# Minibinder mutations against Spore-associated protein A

The target was Spore-associated protein A from Actinomycetes.

Target sequence: MRTLKKTLATAAATLTLLAAGVVTASPASAAAYNGACGSGYSVVNSAPVRFDLGTVFLTYNSSNGYNCVVTVRSADSEGFAMPMSAGLRRAGDASSFKSDTGEYSYYAGPVYVYASGSCVDWRGVIGNQATERYATNCG

Starting binder sequence: MEVDGLTVRVTPNPDWGEVEIEVAPTEDPDGRVERMVVLPGHEDYVIAIVRERFPLKSPDAAERIRRAIREALAEL

Folding the sequences together gives this model.
């Protein structure tokens, strides 16, 4: 079903499921997690920003109970500065809100919030486009 | 507010410390609504997008929209 898992060393990887002559549309270059939250943090959720601008990643470190958020540009949108933001809070707890906002070319964040035993609200902005999730990952 | 045949709605979003802007034709408000986020300090980025996507013919149109955005930011 999902044939887009074949990431290309060349720009035009061809899947063997094609019955007619191969017409490869370049797959949208969804942003991959870049490791900016550091050692001990693993991706536990993600949300795309519209128009393939990038992806917001929610990570968690079970050793210290922190969530961390980064907003990462897609390969097709990175490399020039745009307004960007990464934001995170314990769900419904405005006093726990942390954010990083600036003009960035590759990613915004990391931002960290202690959230062991809590759900989180998290958000990313690239340019004029935002995506957010509320009350997720309640562990 | 109305600007050059557009209805522009500007709303503070205190959950995220940001401003939301919606732009639609006044005579067809459901037909083409553009919703955008304005990060504090980056108002000109969004105004440039509005100018690019909508015919702002009045010489003060962009400044009227910028003022509305600044007022919403001040409510945060």
């Amino acid at each position: 079903m999902r044939t887009l898992k074949k990431t290309l060393a060349t720009a035009a990887a061809t899947l063997t499921l094609l019955a007619a002559g191969v017409v490869t549309a370049s797959p949208a270059s969804a942003a991959a997690y870049n490791g900016a939250c550091g050692s001990g943090y693993s991706v536990v959720n993600s949300a795309p920003v519209r128009f393939d601008l990038g992806t917001v990643f929610l990570t968690y470190n079970s050793s210290n109970g922190y969530n961390c958020v980064v907003t990462v540009r897609s390969a097709d949108s990175e490399g020039f500065a745009m307004p960007m933001s990464a934001g995170l809070r314990r769900a419904g707890d405005a006093s726990s809100f942390k954010s990083d906002t600036g003009e960035y070319s590759y990613y915004a964040g990391p931002v960290y919030v202690y959230a062991s035993g809590s759900c989180v609200d998290w958000r990313g902005v690239i340019g004029n486009q935002a995506t957010e999730r509320y009350a997720t990952n309640c562990g | 507010m109305e600007v050059d045949g557009l209805t522009v709605r500007v709303t503070p979003n205190p959950d995220w410390g940001e401003v939301e802007i919606e732009v639609a034709p006044t005579e067809d408000p459901d037909g083409r609504v553009e919703r955008m986020v304005v990060l504090p300090g980056h108002e000109d980025y969004v105004i440039a997008i509005v100018r690019e996507r909508f015919p702002l013919k009045s010489p003060d149109a962009a400044e009227r929209i910028r003022r509305a955005i600044r007022e919403a930011l001040a409510e945060l």

All structures and binding effects described here came from computation rather than measurement.

## The binder helix and target P83, G127 and N128

The starting binder, which served as the baseline, was changed by M36T and Y45N, and the predicted result was a large impairment of binding. In the baseline, binder strand residue M36 lay against target N128, and helix residue Y45 rested on target P83 and G127. The mutant could not be placed reliably on the target. Proline and glycine offer good surfaces for an aromatic ring, so losing the tyrosine may have mattered, although its effect was not separated from that of M36T.

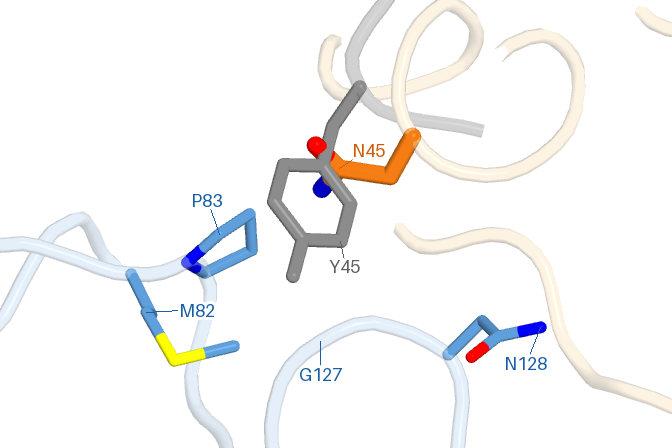
Binder mutation Y45N beside target M82, P83, G127 and N128, with the old side chain in gray, the new one in orange and target residues in blue. Only one of the repeated predictions is pictured each time, with dashes for its possible hydrogen bonds; the discussion ignores those that don't recur across predictions.

With N13E and Y45H, predicted binding weakened sharply. Binder N13, on a strand, had grazed target R123, whereas E13 made no consistent contact. Binder H45 still met target P83 and G127, but binder W16 lost contact with target G87. The smaller, more polar histidine ring may have covered this patch less well than tyrosine.

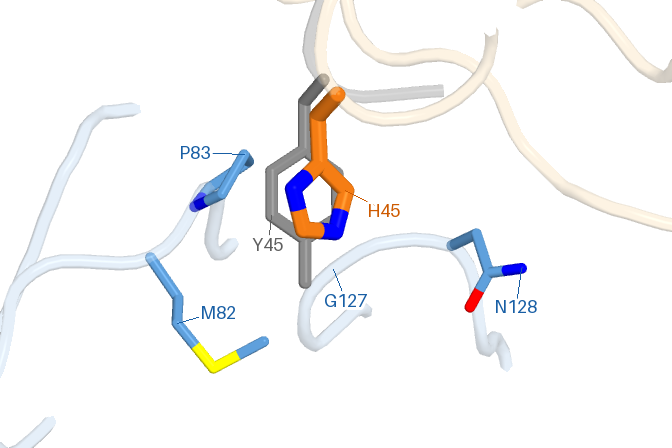
Binder mutation Y45H beside target M82, P83, G127 and N128.

Modelled binding after the helix mutations I49P and R53K deteriorated greatly. Binder I49 had rested against target N128, which P49 only brushed, and position 53 had no lasting contact in either form. Binder Y45 lost target G127, while binder V37 gained packing against target N128. Proline lacks the amide hydrogen used in helical hydrogen bonds, so it plausibly distorted the helix that presents Y45.

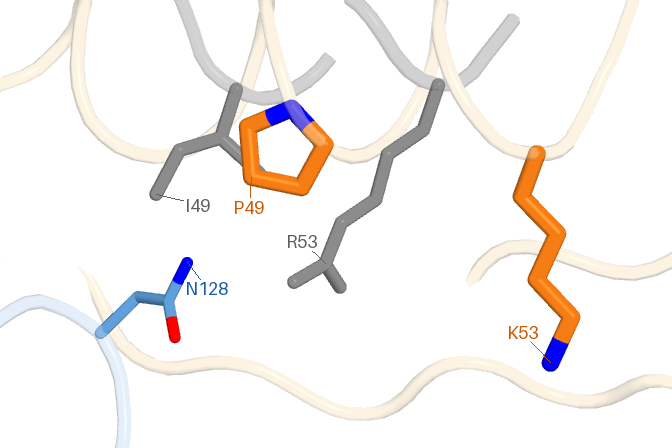
Binder mutations I49P and R53K, shown with target N128.

Following M36G and I49V, predicted binding was reduced. Both original side chains had pressed against target N128, and their smaller replacements hardly reached it. That asparagine gained a hydrogen bond with binder E34 and packing from binder V37, but the salt bridge between binder D15 and target R89 disappeared. The new contacts apparently did not make up for those lost.

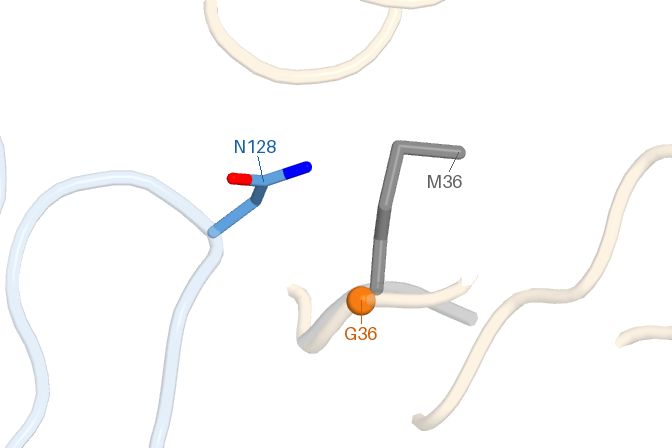
Binder mutation M36G beside target N128.

## The binder strand and loop near target V125 and P83

In a word, the prediction for N13W with V37Q was worse, and by a wide margin. Binder W13 made fuller contact with target R123 than N13 had. Binder strand residue V37 had sat against target V125 and A130, with a main-chain hydrogen bond to target N128. Q37 kept that bond and the A130 contact and hydrogen-bonded to target R123, but it lost V125. A polar contact may have been a poor exchange for nonpolar packing between valines.

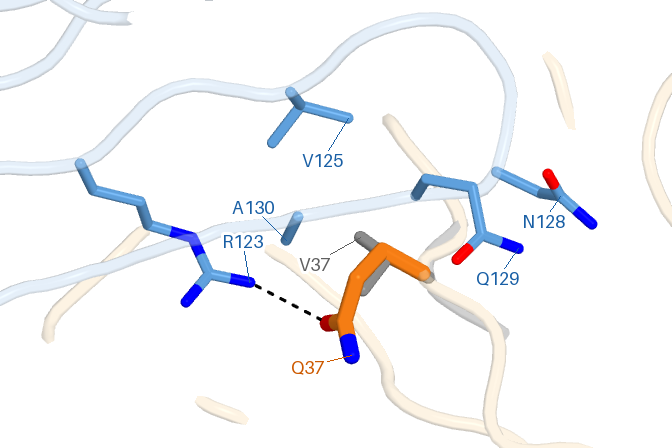
Binder mutation V37Q beside target R123, V125, N128, Q129 and A130.

The binder was next changed by H42K and Y45I, which severely impaired predicted binding. Binder loop residue H42 had lain against target P83 and E103 and hydrogen-bonded to the latter. No dependable binding arrangement emerged for the mutant. Lysine could in principle pair with the glutamate, but together these mutations removed the rings flanking target P83, a possible cause of the decline.

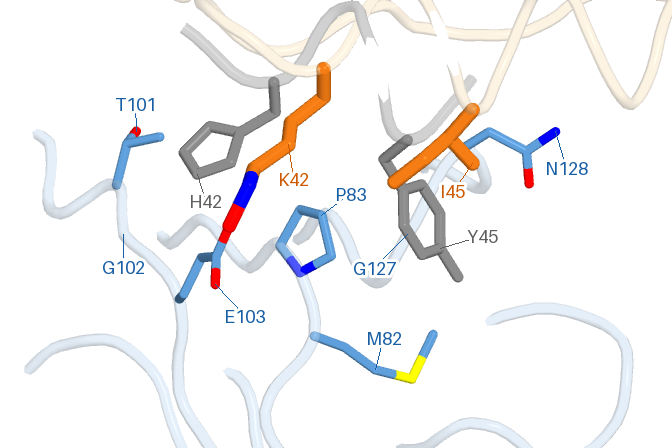
Binder mutations H42K and Y45I beside target residues including P83, E103 and G127.

With H42S and Y45H, computed binding became much weaker. Binder S42 still touched target P83 but lost both packing and hydrogen bonding with target E103, while binder H45 retained target P83 and G127. Both side chains had shrunk, suggesting that merely reaching the proline was not enough.

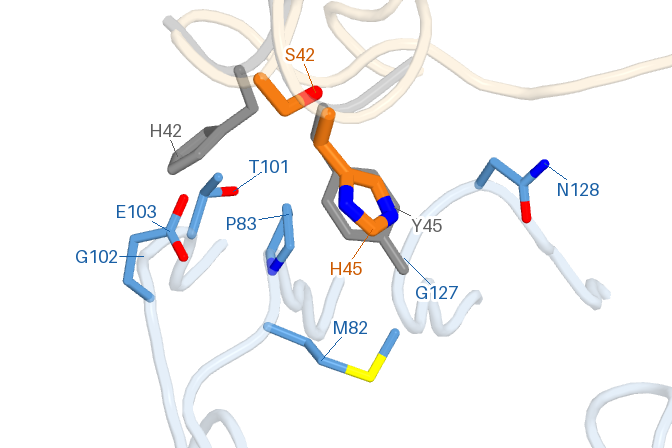
Binder mutations Y45H and H42S beside target residues including P83, E103 and G127.

Predicted binding after L39M and I49V deteriorated. Binder loop residue L39 had nestled among target P83, M84, S85, T101 and V125. M39 kept these except S85, and binder V49 only skimmed target N128, which gained packing from binder V37. Farther away, binder W16 lost target G87 and binder E18 no longer packed against target R123. Branched leucine may have fitted this site better than flexible methionine, though the shorter residue at 49 could also have been responsible.

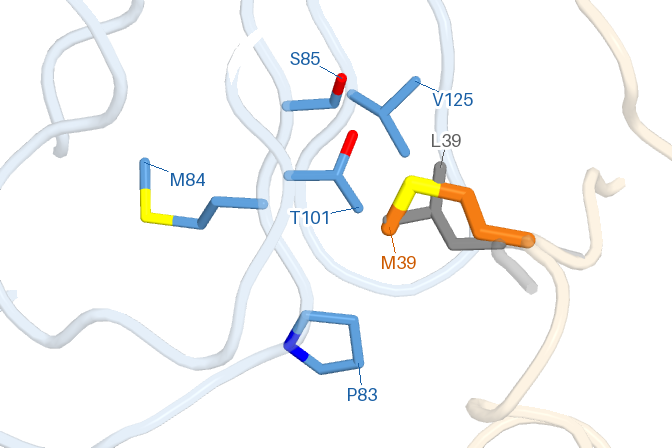
Binder mutation L39M beside target P83, M84, S85, T101 and V125.

Following N13D and V37E, modelled binding was greatly reduced. Binder D13, like the asparagine before it, made only a glancing contact with target R123. Binder E37 formed a salt bridge with that arginine and kept both the contact with target A130 and the backbone bond to target N128, yet it lost target V125. As with glutamine, this suggested that engaging the arginine could not replace the valine's nonpolar fit.

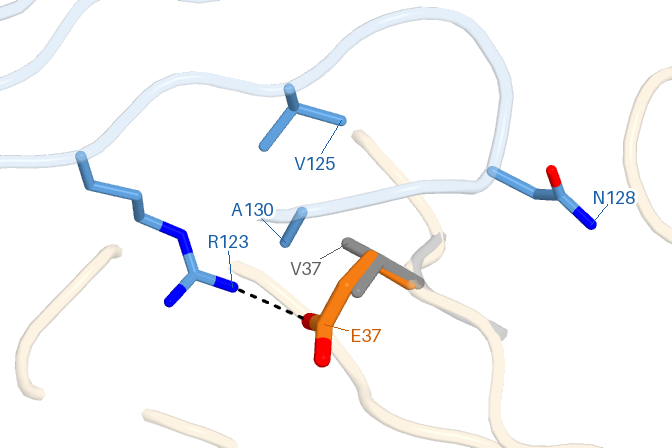
Binder mutation V37E beside target R123, V125, N128 and A130.

## Binder side chains around target N128

The prediction for Y45L with I49S was, in short, far worse. Binder L45 still lay against target P83 and G127, and binder S49 traded packing against target N128 for a hydrogen bond. Binder V37 gained packing with the same asparagine, while binder L39 lost target S85. Leucine may have been an inadequate substitute for a flat ring, and serine supplied little of isoleucine's nonpolar surface.

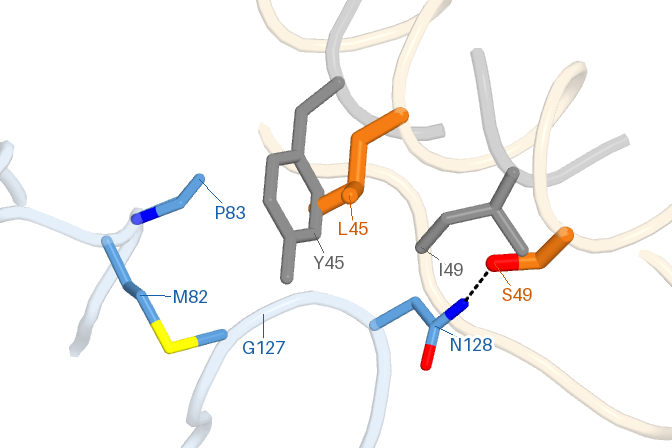
Binder mutations Y45L and I49S beside target M82, P83, G127 and N128.

Changing the binder by M36S and I49S led to a predicted impairment. Both serines hydrogen-bonded to target N128, where methionine and isoleucine had only packed, and S36 also stayed in close contact with it. Binder Y45 now reached N128 too, and binder D15 added a backbone hydrogen bond to target R89. Exposed hydrogen bonds compete with water, which may explain why these additions brought no net benefit.

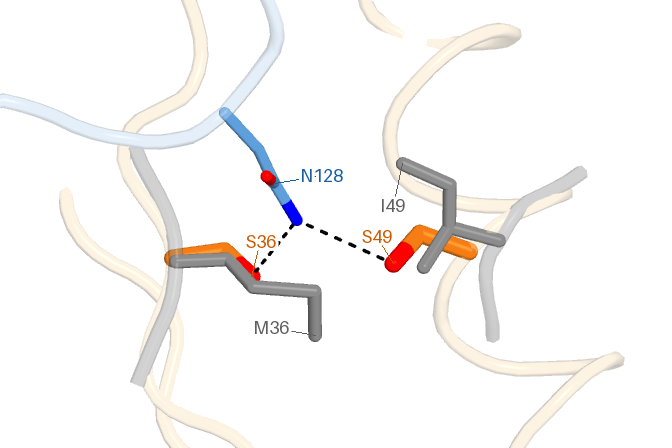
Binder mutations M36S and I49S beside target N128.

With M36Q and I49Y, predicted binding weakened. Both new side chains kept contact with target N128, and Q36 added a hydrogen bond to it. Binder Y45 again gained contact with that residue, and binder D15 again gained a backbone hydrogen bond to target R89. The contacts did not explain the decline.

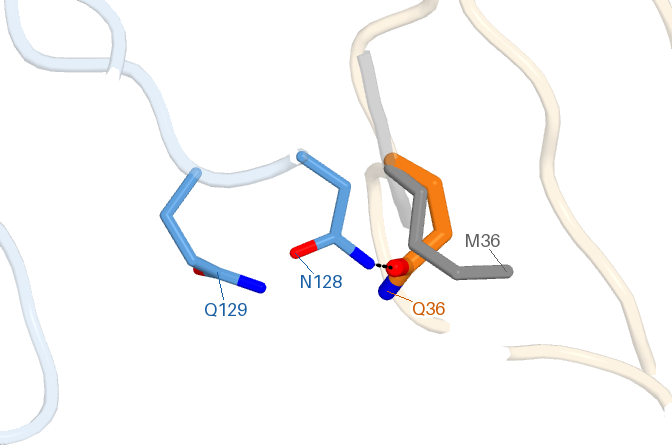
Binder mutation M36Q beside target N128 and Q129.

## The target strands and the loop bearing F97

Computed binding after H42F improved, and this mutant became the baseline. In the binder loop, F42 kept the histidine's packing against target P83 and E103, gave up the hydrogen bond to E103 and added contact with target G102. Because the mutation was made alone, the gain could be assigned to it. A larger, nonpolar ring probably suited the proline and the backbone exposed at glycine, and it would also shed water more easily than histidine.

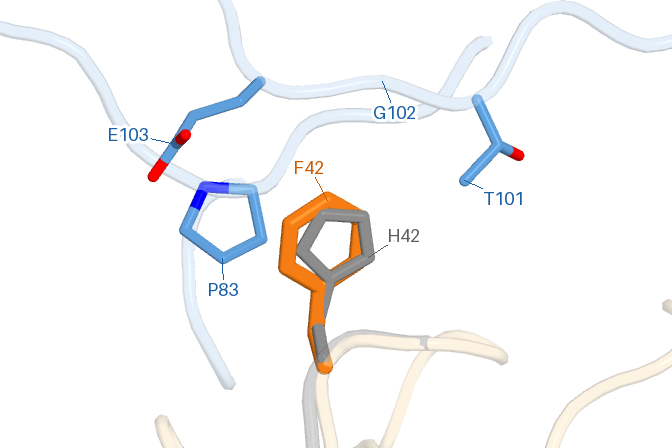
Binder mutation H42F beside target P83, T101, G102 and E103.

Following V37S and L39T on the H42F baseline, predicted binding was strongly reduced. Binder S37 kept the backbone bond to target N128 and hydrogen-bonded to target R123, but lost target V125 and A130. Of the leucine's broad footprint, binder T39 retained only faint contact with target T101 and V125. Elsewhere, binder W16 gained a hydrogen bond to target E132, binder E20 came close to that like-charged residue, and binder E18 lost its packing against target R123. Loss of nonpolar packing was the likeliest cause, perhaps compounded by charge repulsion.

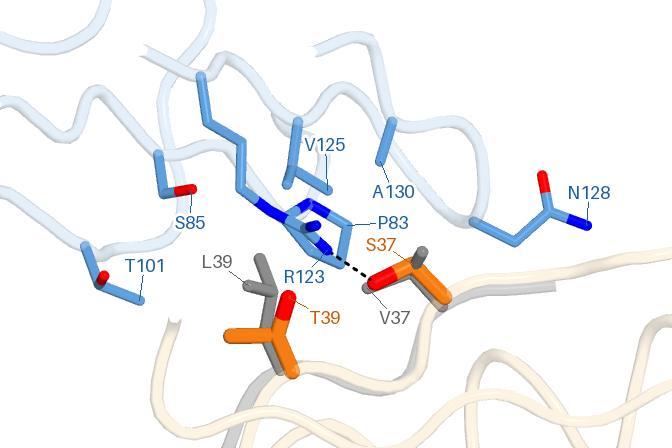
Binder mutations V37S and L39T beside target P83, S85, T101, R123, V125, N128 and A130.

Put briefly, M36L with V37F was predicted to bind much worse. Binder L36 touched target N128 as methionine had. Binder F37 preserved the backbone bond but lay against target N128, Q129 and A130, without the valine's contact with target V125. Every replacement at position 37 had lost V125, which suggested that size and shape mattered as well as hydrophobicity, although none was tested alone.

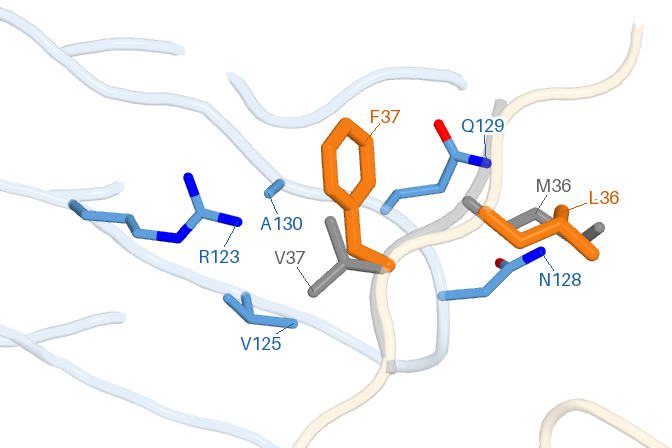
Binder mutations V37F and M36L beside target R123, V125, N128, Q129 and A130.

The baseline was changed by the strand mutations G17R and V23I, and the predicted result was enhanced binding, so both were kept. Binder G17 had made no persistent contact, whereas R17 lay against target F97, a loop residue also touched by binder W16. Binder position 23 had no stable target contact as valine or isoleucine. Arginine can interact favorably with an aromatic ring, making R17 a plausible source of the gain, but an effect of I23 within the binder could not be excluded.

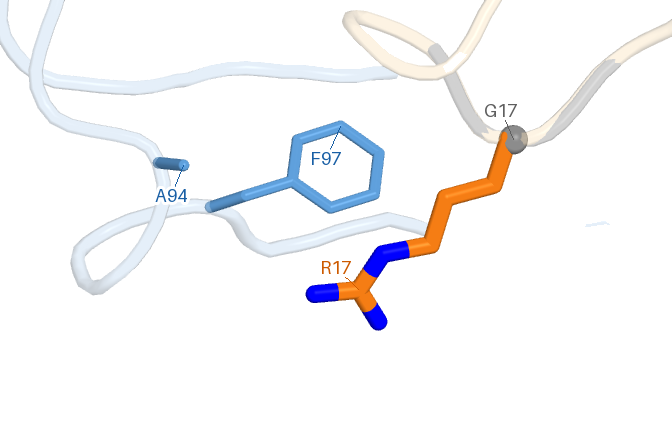
Binder mutation G17R beside target A94 and F97.

## The whole interface

The best design carried G17R, V23I and H42F. It was predicted to bind better than the starting binder, and its interface was modelled with confidence.

Final binder sequence: MEVDGLTVRVTPNPDWREVEIEIAPTEDPDGRVERMVVLPGFEDYVIAIVRERFPLKSPDAAERIRRAIREALAEL

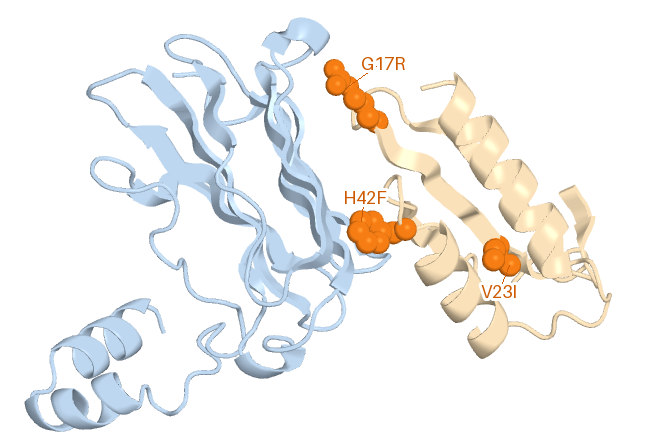
The final complex, with the target in pale blue, the binder in pale orange and side chains that differ from the start as orange spheres.

The predictions favored a closely fitting nonpolar center. Binder position 37 did best as a compact valine against target V125 and A130, with its backbone bonded to target N128, and position 39 as a leucine spanning target P83, M84, S85, T101 and V125. Around target P83, they favored aromatic rings, namely phenylalanine at binder position 42 and tyrosine at 45. Beside target N128, no tested alternative surpassed the nonpolar binder residues M36 and I49. Apart from F42, these preferences were inferred from paired mutations.

At the other end of the interface, binder W16 lay among target G87, F97, D121, W122, R123 and Y134 and hydrogen-bonded to Y134, while binder D15 and E18 formed salt bridges with target R89 and R123, respectively. This tryptophan and its acidic neighbors were never mutated, so their importance rested on the modelled contacts alone. Next to them, the predictions favored binder R17 against target F97, introduced together with I23.

The predictions disfavored mutants with polar or bulky residues at binder position 37, methionine or threonine at 39, lysine or serine at 42, any tested replacement for Y45, or proline at helix position 49. They also disfavored trading fitted nonpolar contacts for additional hydrogen bonds or salt bridges at target R123 and N128.